The target was a type III secretion system effector protein from Pseudomonadota, or possibly one domain of it.

Target sequence: MDVDMDACVVINLAQDGFDSIGTHGLSSCVCICAKGKNPRGHDILGLLHYPGIQDAQDALSEIRDDMREEGVRKPDIFLVGGMISNQDELGSFEIERDLLALGHDFNIVGAKLHPSMSDRNGEENAINLVMTADGIYYYKSW

Starting binder sequence: MRYRLKGYDIEVDVRVYEEDGRAIVEFDFRITSPSGHVLLLQFPAPLEELEKSIRRANEYLEAIVQ

The predicted pose of the binder on its target:
């Protein structure tokens, strides 16, 4: 299941016919990943490709509420993405900072920031991400 | 290294390794709130960006513990 920029998708791995959820083209965006189990013990995965247009609290509330509709009251939240730029004004620092400040309120339990720093030329690089029941995996898009 | 900041327990591990011919410095934080909530924060950076990365790490910690 592929999630577009600024979209929020939640899947039930036991019922929806998908083994994974993913997104592509993460550079200055942060992927907000959610995981939990419903009362029946089904693995529920959520993914929001966050570009920083909404306030961080609104974005975290959206994915939390979507997870709650699938029966996960307190999802574990993970952040993956963001970018350090040689041109400081192009980085994602404010997005990252705002999300981390809400970590206790939204149960953010893990973060991997700036997972692809740059190629050898110092150019900005995008990553792709896949989440399964077993973990979160990312790789360079080139 | 371990220390406490505003009631949070902070564990920091620093690793240096090579990726695609570049030296990478990765900060691995384990941040435990006074209530017991744990955040595992990983923050890799190229060695040539170390000063900026340290400043950013400190700002992340300030945001987390406030």
């Amino acid at each position: 299941m592929d999630v577009d920029m600024d979209a929020c998708v939640v899947i039930n791995l036991a019922q929806d016919g998908f083994d994974s959820i993913g997104t592509h083209g993460l550079s200055s965006c942060v992927c907000i990943c959610a995981k939990g189990k419903n009362p029946r013990g089904h693995d529920i995965l959520g993914l929001l490709h966050y570009p920083g247009i909404q306030d961080a609290q609104d974005a975290l509330s959206e994915i939390r509420d979507d997870m709650r509709e699938e029966g996960v009251r307190k999802p574990d939240i993970f952040l993956v993405g963001g970018m350090i730029s040689n041109q400081d004004e192009l980085g994602s620092f404010e997005i990252e900072r705002d999300l981390l400040a809400l970590g206790h309120d939204f149960n953010i339990v893990g973060a991997k920031l700036h997972p692809s720093m740059s190629d050898r030329n110092g150019e900005e690089n995008a990553i792709n991400l896949v989440m399964t029941a077993d973990g979160i995996y990312y790789y360079k898009s080139w | 290294m371990r220390y406490r900041l505003k009631g949070y327990d902070i564990e920091v591990d620093v690793r240096v390794y090579e990726e695609d011919g570049r030296a990478i410095v990765e900060f691995d934080f384990r941040i435990t709130s006074p209530s017991g909530h744990v955040l595992l924060l990983q923050f890799p950076a190229p060695l040539e960006e170390l000063e900026k990365s340290i400043r950013r790490a400190n700002e992340y910690l300030e945001a987390i513990v406030q």

All structures and outcomes described here were computed, and none was measured in an experiment.

## Variant 1: E26S+A63F

The starting design served as the first reference. In it, binder Glu26 grazed target Lys112, and Ala63, on the binder's helix, lay against target Ala101. With E26S+A63F, predicted affinity decreased. Ser26 made no lasting contact, Phe63 met target Arg97 instead of Ala101, and the salt bridge from binder Lys52 to target Asp88 was lost. The ring may have been too large for the alanine's site, although neither replacement was tested alone.

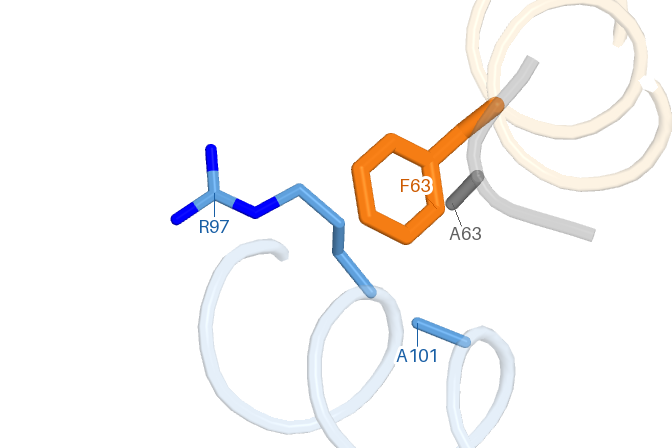
A63F beside target Arg97 and Ala101, with the old side chain in gray, the new one in orange and target residues in blue. Dashes in these pictures mark polar contacts in a single prediction; some don't hold up in repeat predictions, and the text doesn't count them.

## Variant 2: Q42F+A63W

Q42F+A63W changed the same alanine along with Gln42, which sat on the binder's fourth strand, made backbone hydrogen bonds with target Ala111 and Leu113, and leaned on Lys112. The pair was predicted to destabilize the complex. Phe42 preserved the glutamine's contacts, whereas Trp63 shifted to target Arg97 as phenylalanine had, again suggesting that bulk suited position 63 poorly.

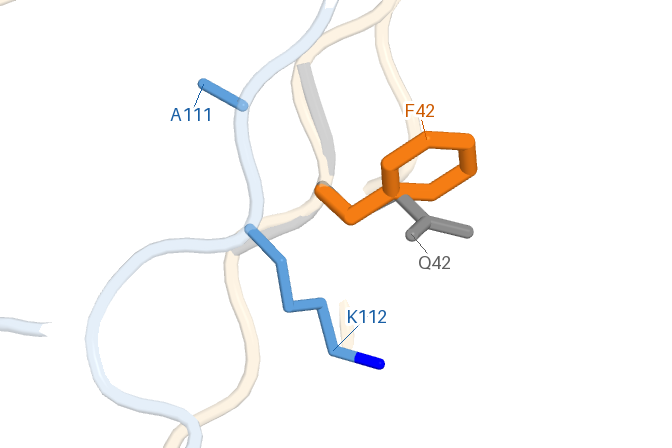
Q42F with target Ala111 and Lys112.

## Variant 3: V38L+L39W

On the fourth strand, V38L+L39W replaced a valine at the fringe of the interface and a leucine nestled against target Ile108, Val109 and Gly110. Predicted affinity decreased. Leu38 remained peripheral, while Trp39 lay against target Leu100 and Gly103, and binder Leu41 lost contact with target Ala111. The indole probably could not fit where the leucine had, disturbing the packing along the strand.

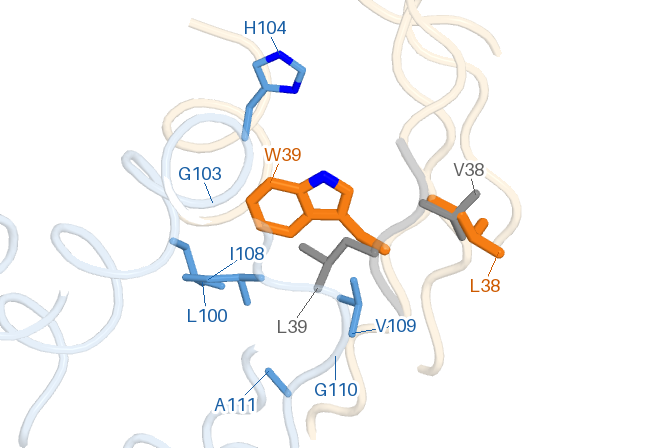
V38L+L39W with target Leu100, Gly103 and Ile108 to Ala111.

## Variant 4: V38Y+L41D+Y60F

Besides the peripheral Val38, V38Y+L41D+Y60F altered binder Leu41, which touched target Ala111 and Leu113, and binder Tyr60. The tyrosine sat among target Phe93, Glu96, Leu100 and Leu113 and hydrogen-bonded to Glu96 and His114. Predicted affinity decreased sharply. The binder could not be placed reliably, so its new contacts were unknown. Burying a carboxylate at a nonpolar site and removing the tyrosine hydroxyl were both plausible causes.

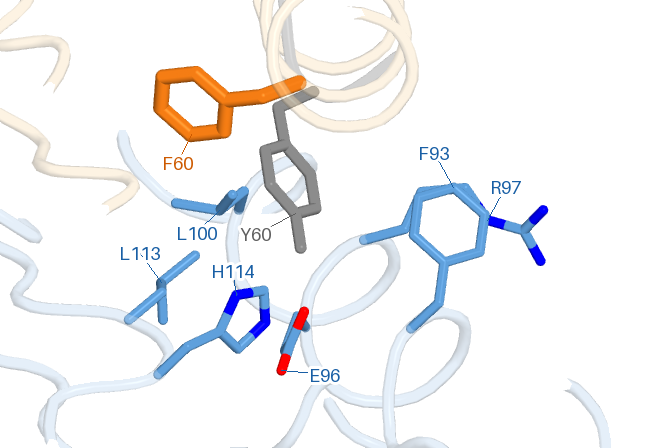
Y60F, laid onto the reference's pose, with target Phe93, Glu96, Leu100, Leu113 and His114.

## Variant 5: D20E+P46S

Binder Asp20, in a loop, formed a salt bridge with target Lys140, and binder Pro46 rested on target Met117. D20E+P46S left predicted affinity essentially unchanged. Glu20 kept the bridge. Ser46 had no stable partner, but binder Pro44 now reached target Met117, which may have compensated.

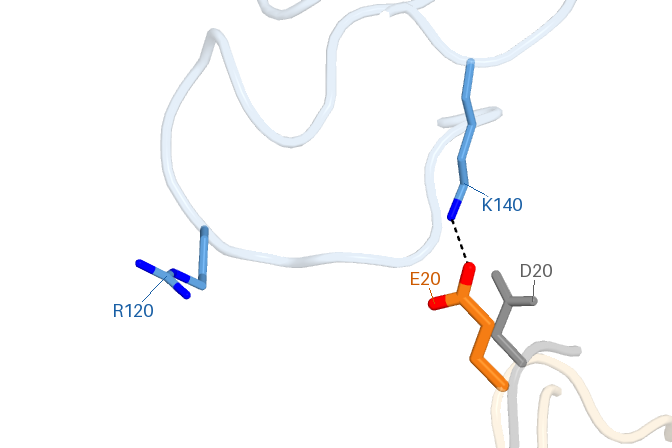
D20E with target Arg120 and Lys140.

## Variant 6: L39Y+F43L+A63D

L39Y+F43L+A63D replaced the binder residues that touched, respectively, target Ile108 to Gly110, His114 and Ala101. This combination was predicted to destabilize the complex. Tyr39 reached target Leu100 and kept Ile108 but left Val109 and Gly110. Leu43 met target Leu113, and Asp63 formed a salt bridge with target Arg97. As in variant 3, an aromatic residue at 39 coincided with binder Leu41 parting from target Ala111, a cost that the new bridge perhaps could not repay.

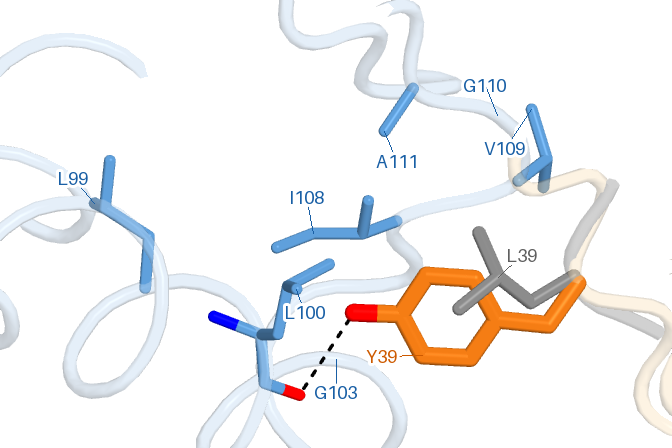
L39Y with target Leu100 and Ile108 to Ala111.

## Variant 7: F43L+P44S

F43L+P44S changed neighbors on the fourth strand, where Phe43 had contacted target His114 and Pro44 had contacted target Lys112. Predicted affinity increased, and the variant became the reference. Leu43 settled against target Leu113. Ser44 hydrogen-bonded to target Lys112, paired its backbone with that of Leu113, and made a backbone hydrogen bond to His114. Proline lacks an amide hydrogen, so its removal probably let the strand pairing extend, though Leu43 may also have contributed. The bridge from binder Lys52 to target Asp88 was lost here too, suggesting that it was dispensable.

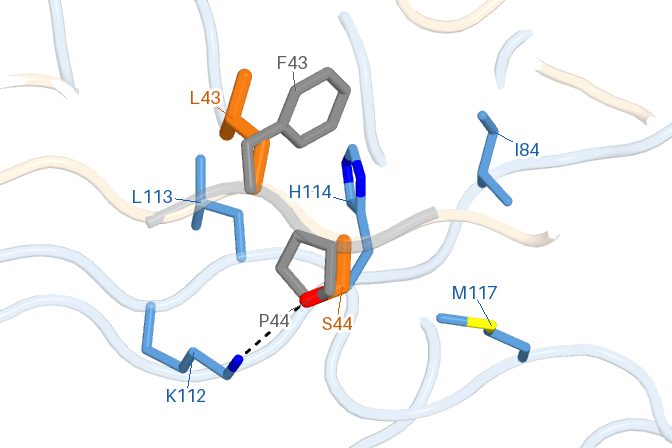
F43L+P44S with target Lys112, Leu113 and His114.

## Variant 8: I24Q+E59D

In the new reference, Ile24 on the binder's third strand touched target Met117, and Glu59 on its helix lay against target Phe93. I24Q+E59D made no appreciable difference to predicted affinity. Gln24 only brushed target Ser116, while Asp59 stayed with Phe93. Neither the isoleucine's contact nor the glutamate's length seemed essential.

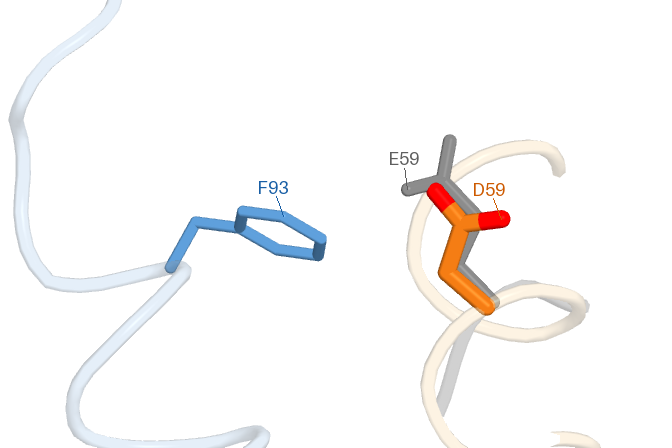
E59D with target Phe93.

## Variant 9: I24F+H37S+L39V

I24F+H37S+L39V altered binder Ile24, beside target Met117, and binder Leu39, beside target Ile108 to Gly110. It also removed His37, which touched target His104 and hydrogen-bonded to the Ile108 backbone. The result was a decrease in predicted affinity. Phe24 retained Met117, but Ser37 disengaged and Val39 scarcely reached the leucine's partners. Valine was probably too short where aromatic rings had been too large, although the losses around position 37 could also have mattered.

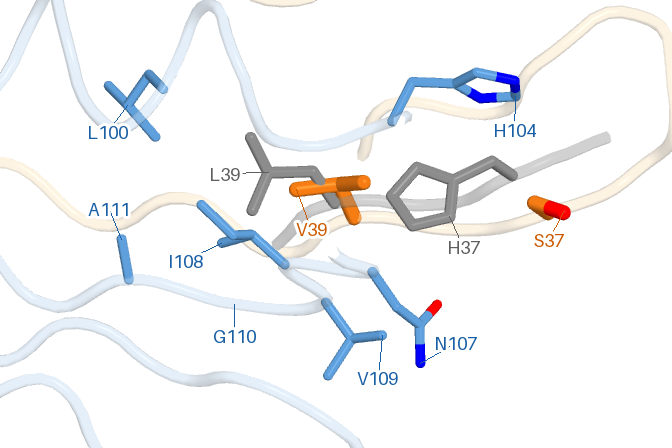
H37S+L39V with target His104 and Asn107 to Ala111.

## Variant 10: L39Y+K52L+E59Y

L39Y+K52L+E59Y changed the same leucine and two helix residues. Binder Lys52 had touched target Ile84 and hydrogen-bonded to the Ser85 backbone, and binder Glu59 had adjoined target Phe93. The variant was predicted to destabilize the complex severely. Tyr39 abandoned the leucine's site for target Gly103 and the His104 backbone, Leu52 met target Asn86, and Tyr59 spanned target Phe93 and Arg97. Binder Glu19 and Asp20 both lost their salt bridges to target Lys140. The size of the effect may have reflected several regions being disturbed at once.

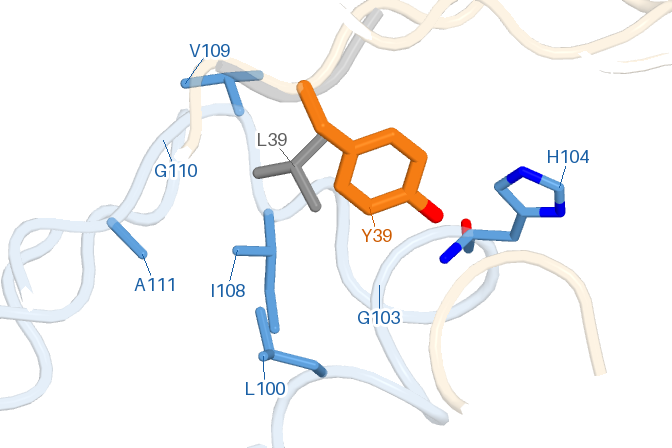
L39Y with target Gly103, His104 and Ile108 to Ala111.

## Variant 11: S44V+Y60G

Binder Ser44 hydrogen-bonded along target Lys112 to His114, while binder Tyr60 was surrounded by target Phe93, Glu96, Arg97, Leu100 and His114. Predicted affinity decreased with S44V+Y60G. Val44 kept the backbone pairing with Leu113 but not the serine's other hydrogen bonds, and Gly60 made only faint contact with Phe93 and Leu100. Emptying the tyrosine's pocket was the likeliest cause, perhaps compounded by glycine's low helix propensity.

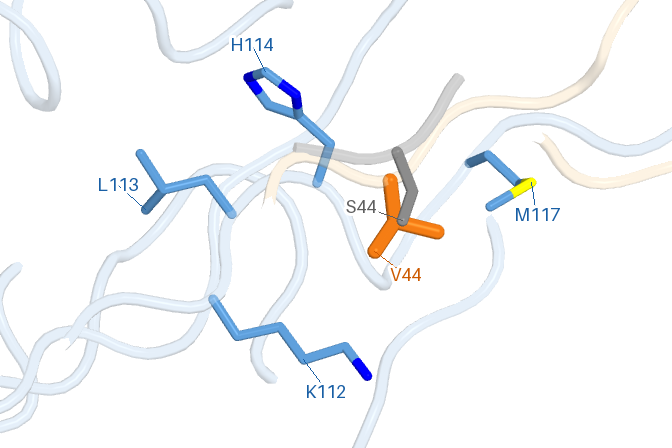
S44V with target Lys112, Leu113, His114 and Met117.

## Variant 12: L43I+A45T+R56Y

L43I+A45T+R56Y replaced a leucine touching target Leu113, an alanine just within reach of target Ile84 and Met117, and an arginine lying on target Phe93. The complex was predicted to be about as stable as the reference. Ile43 loosened its contact, Thr45 stayed marginal, and Tyr56 touched both Ile84 and Phe93. A small gain on the helix may have offset a small loss on the strand.

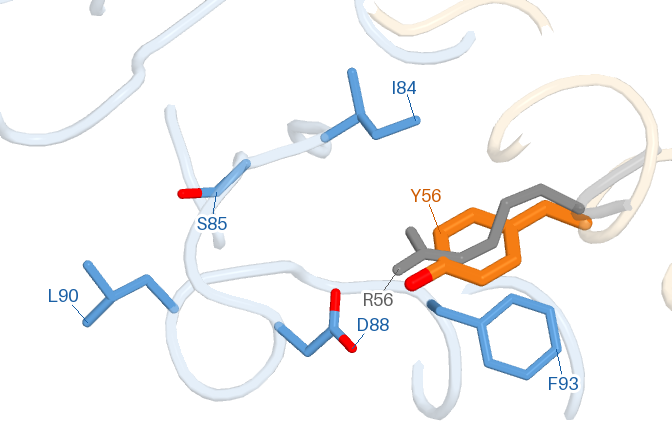
R56Y with target Ile84, Asp88 and Phe93.

## Variant 13: I24S+A45M

I24S+A45M shortened the binder side chain lying on target Met117 and lengthened the alanine that skirted target Ile84 and Met117. The pair was predicted to stabilize the complex and was carried forward in the reference. Met45 made firm contact with Ile84, as did binder Pro46, and binder Leu41 regained target Ala111. Ser24 only skimmed Met117. The flexible, nonpolar methionine plausibly filled space that alanine and threonine could not, although its effect was not separated from that of Ser24.

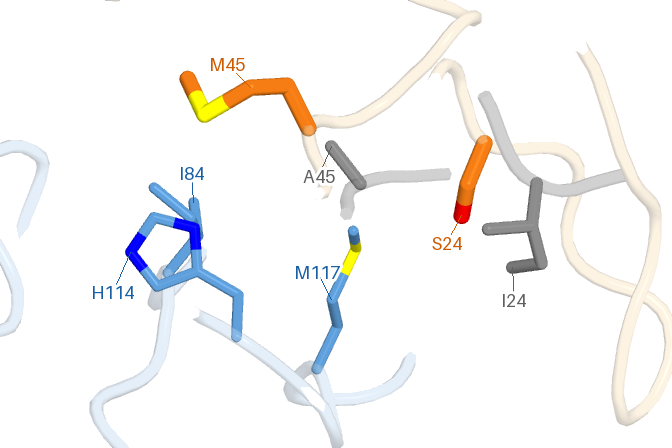
I24S+A45M with target Ile84, His114 and Met117.

## Variant 14: R22Y+A23P+H37K

On the binder's third strand, Arg22 touched target Met117 and Ala23 had no regular partner, while binder His37 engaged target His104 and the Ile108 backbone. With R22Y+A23P+H37K, predicted affinity increased, making this variant the reference. Tyr22 and binder Asp20 both met target Ser118, and binder Glu19 gained contact with target Ser116 and a hydrogen bond to the Met117 backbone. Pro23 stayed out of the interface. Lys37 gave up the histidine's contacts and sat near the like charge of target Lys74. A closer fit around binder residues 19 to 22, possibly shaped by the proline, may have outweighed that apparent cost.

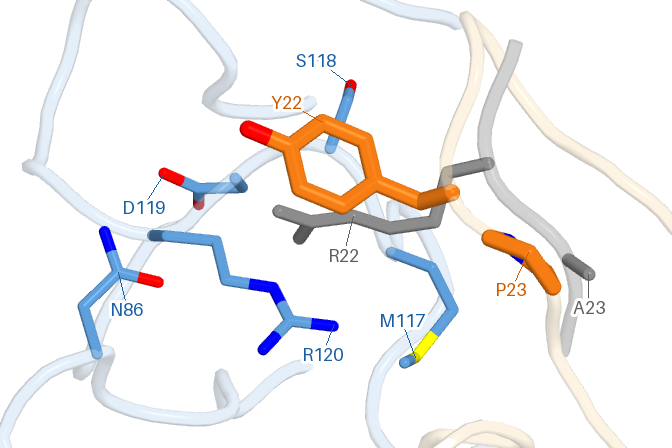
R22Y+A23P with target Met117, Ser118, Asp119 and Arg120.

## Variant 15: Q42R+E59K

Q42R+E59K put positive charges at binder Gln42, which paired with the target strand and touched its Lys112, and at binder Glu59, next to target Phe93. Predicted affinity held steady. Both new residues kept the old contacts, and Lys59 added a salt bridge to target Glu89. Binder Arg56 traded Phe93 for a bridge to target Asp88. Such ion pairs may have gained little over contact with water.

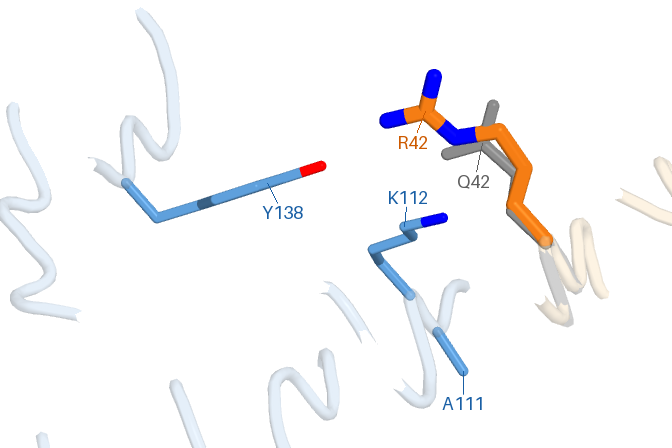
Q42R with target Ala111, Lys112 and Tyr138.

## Variant 16: D20E+V38Y

Binder Asp20 now touched target Ser118 as well as bridging to Lys140, whereas binder Val38 hardly met target Val109. D20E+V38Y was predicted neither to stabilize nor to destabilize the complex appreciably. Glu20 kept the aspartate's contacts and added a hydrogen bond to Ser118, Tyr38 stayed at the margin, and binder Leu41 lost target Ala111. As in variant 5, either acid appeared adequate at position 20.

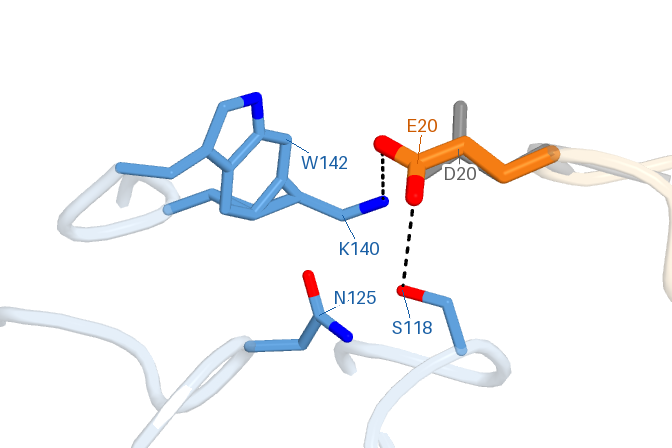
D20E with target Ser118 and Lys140.

## Variant 17: E19Y+V38M

E19Y+V38M replaced the marginal Val38 together with Glu19 on the binder's second strand. The glutamate had touched target Ser116, hydrogen-bonded to the Met117 backbone and formed a salt bridge with Lys140. Predicted affinity decreased. Tyr19 held none of these contacts, and Met38 remained peripheral. Binder Asp20 also parted from target Ser118, and binder Ser24 from target Met117, against which it had settled in the reference. Loss of the carboxylate probably loosened this whole patch.

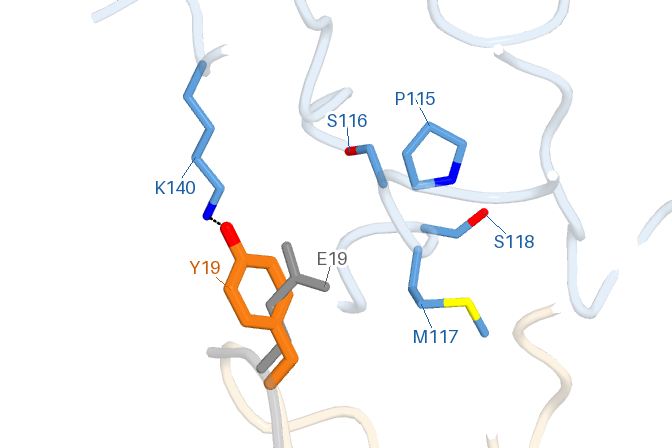
E19Y with target Ser116, Met117, Ser118 and Lys140.

## The final design and what the predictions favored

Variant 14 was the best design overall. It carried R22Y+A23P+I24S+H37K+F43L+P44S+A45M, its interface was modelled with confidence, and its predicted affinity was far higher than that of the starting design.

Final binder sequence: MRYRLKGYDIEVDVRVYEEDGYPSVEFDFRITSPSGKVLLLQLSMPLEELEKSIRRANEYLEAIVQ

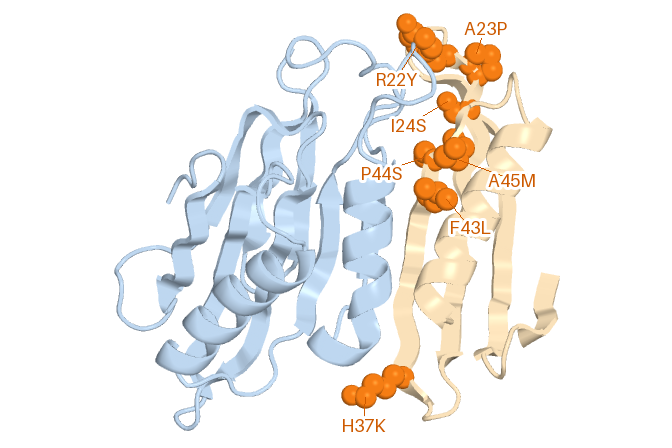
The whole final complex, with the target in pale blue, the binder in pale orange and the side chains that differ from the start as orange spheres.

Because replacements always came in groups, preferences at single positions remained inferences. Above all, the predictions favored a binder strand whose backbone paired, through residues 40, 42 and 44, with target Val109, Ala111 and Leu113, with serine preferred to proline at 44. Nonpolar side chains flanked this pairing: leucines at 39, 41 and 43 against the target strand, and a methionine at 45 long enough to reach target Ile84.

On the binder's helix, they favored tyrosine at 60, with its ring among target Phe93, Leu100 and Leu113 and a hydrogen bond to Glu96, supported by binder Ile64 against Leu100. Elsewhere they favored acidic binder residues at 19 and 20 facing target Lys140, and tyrosine at 22 beside target Ser118. Binder positions 24, 42, 56 and 59 appeared more tolerant, and extra salt bridges from the helix brought no evident gain.

The changes to avoid were those that appeared only in variants of lower predicted affinity, chiefly an aromatic or shorter residue at 39, a charge at 41, a bulky or acidic residue in place of Ala63, and the removal of binder Glu19 or Tyr60.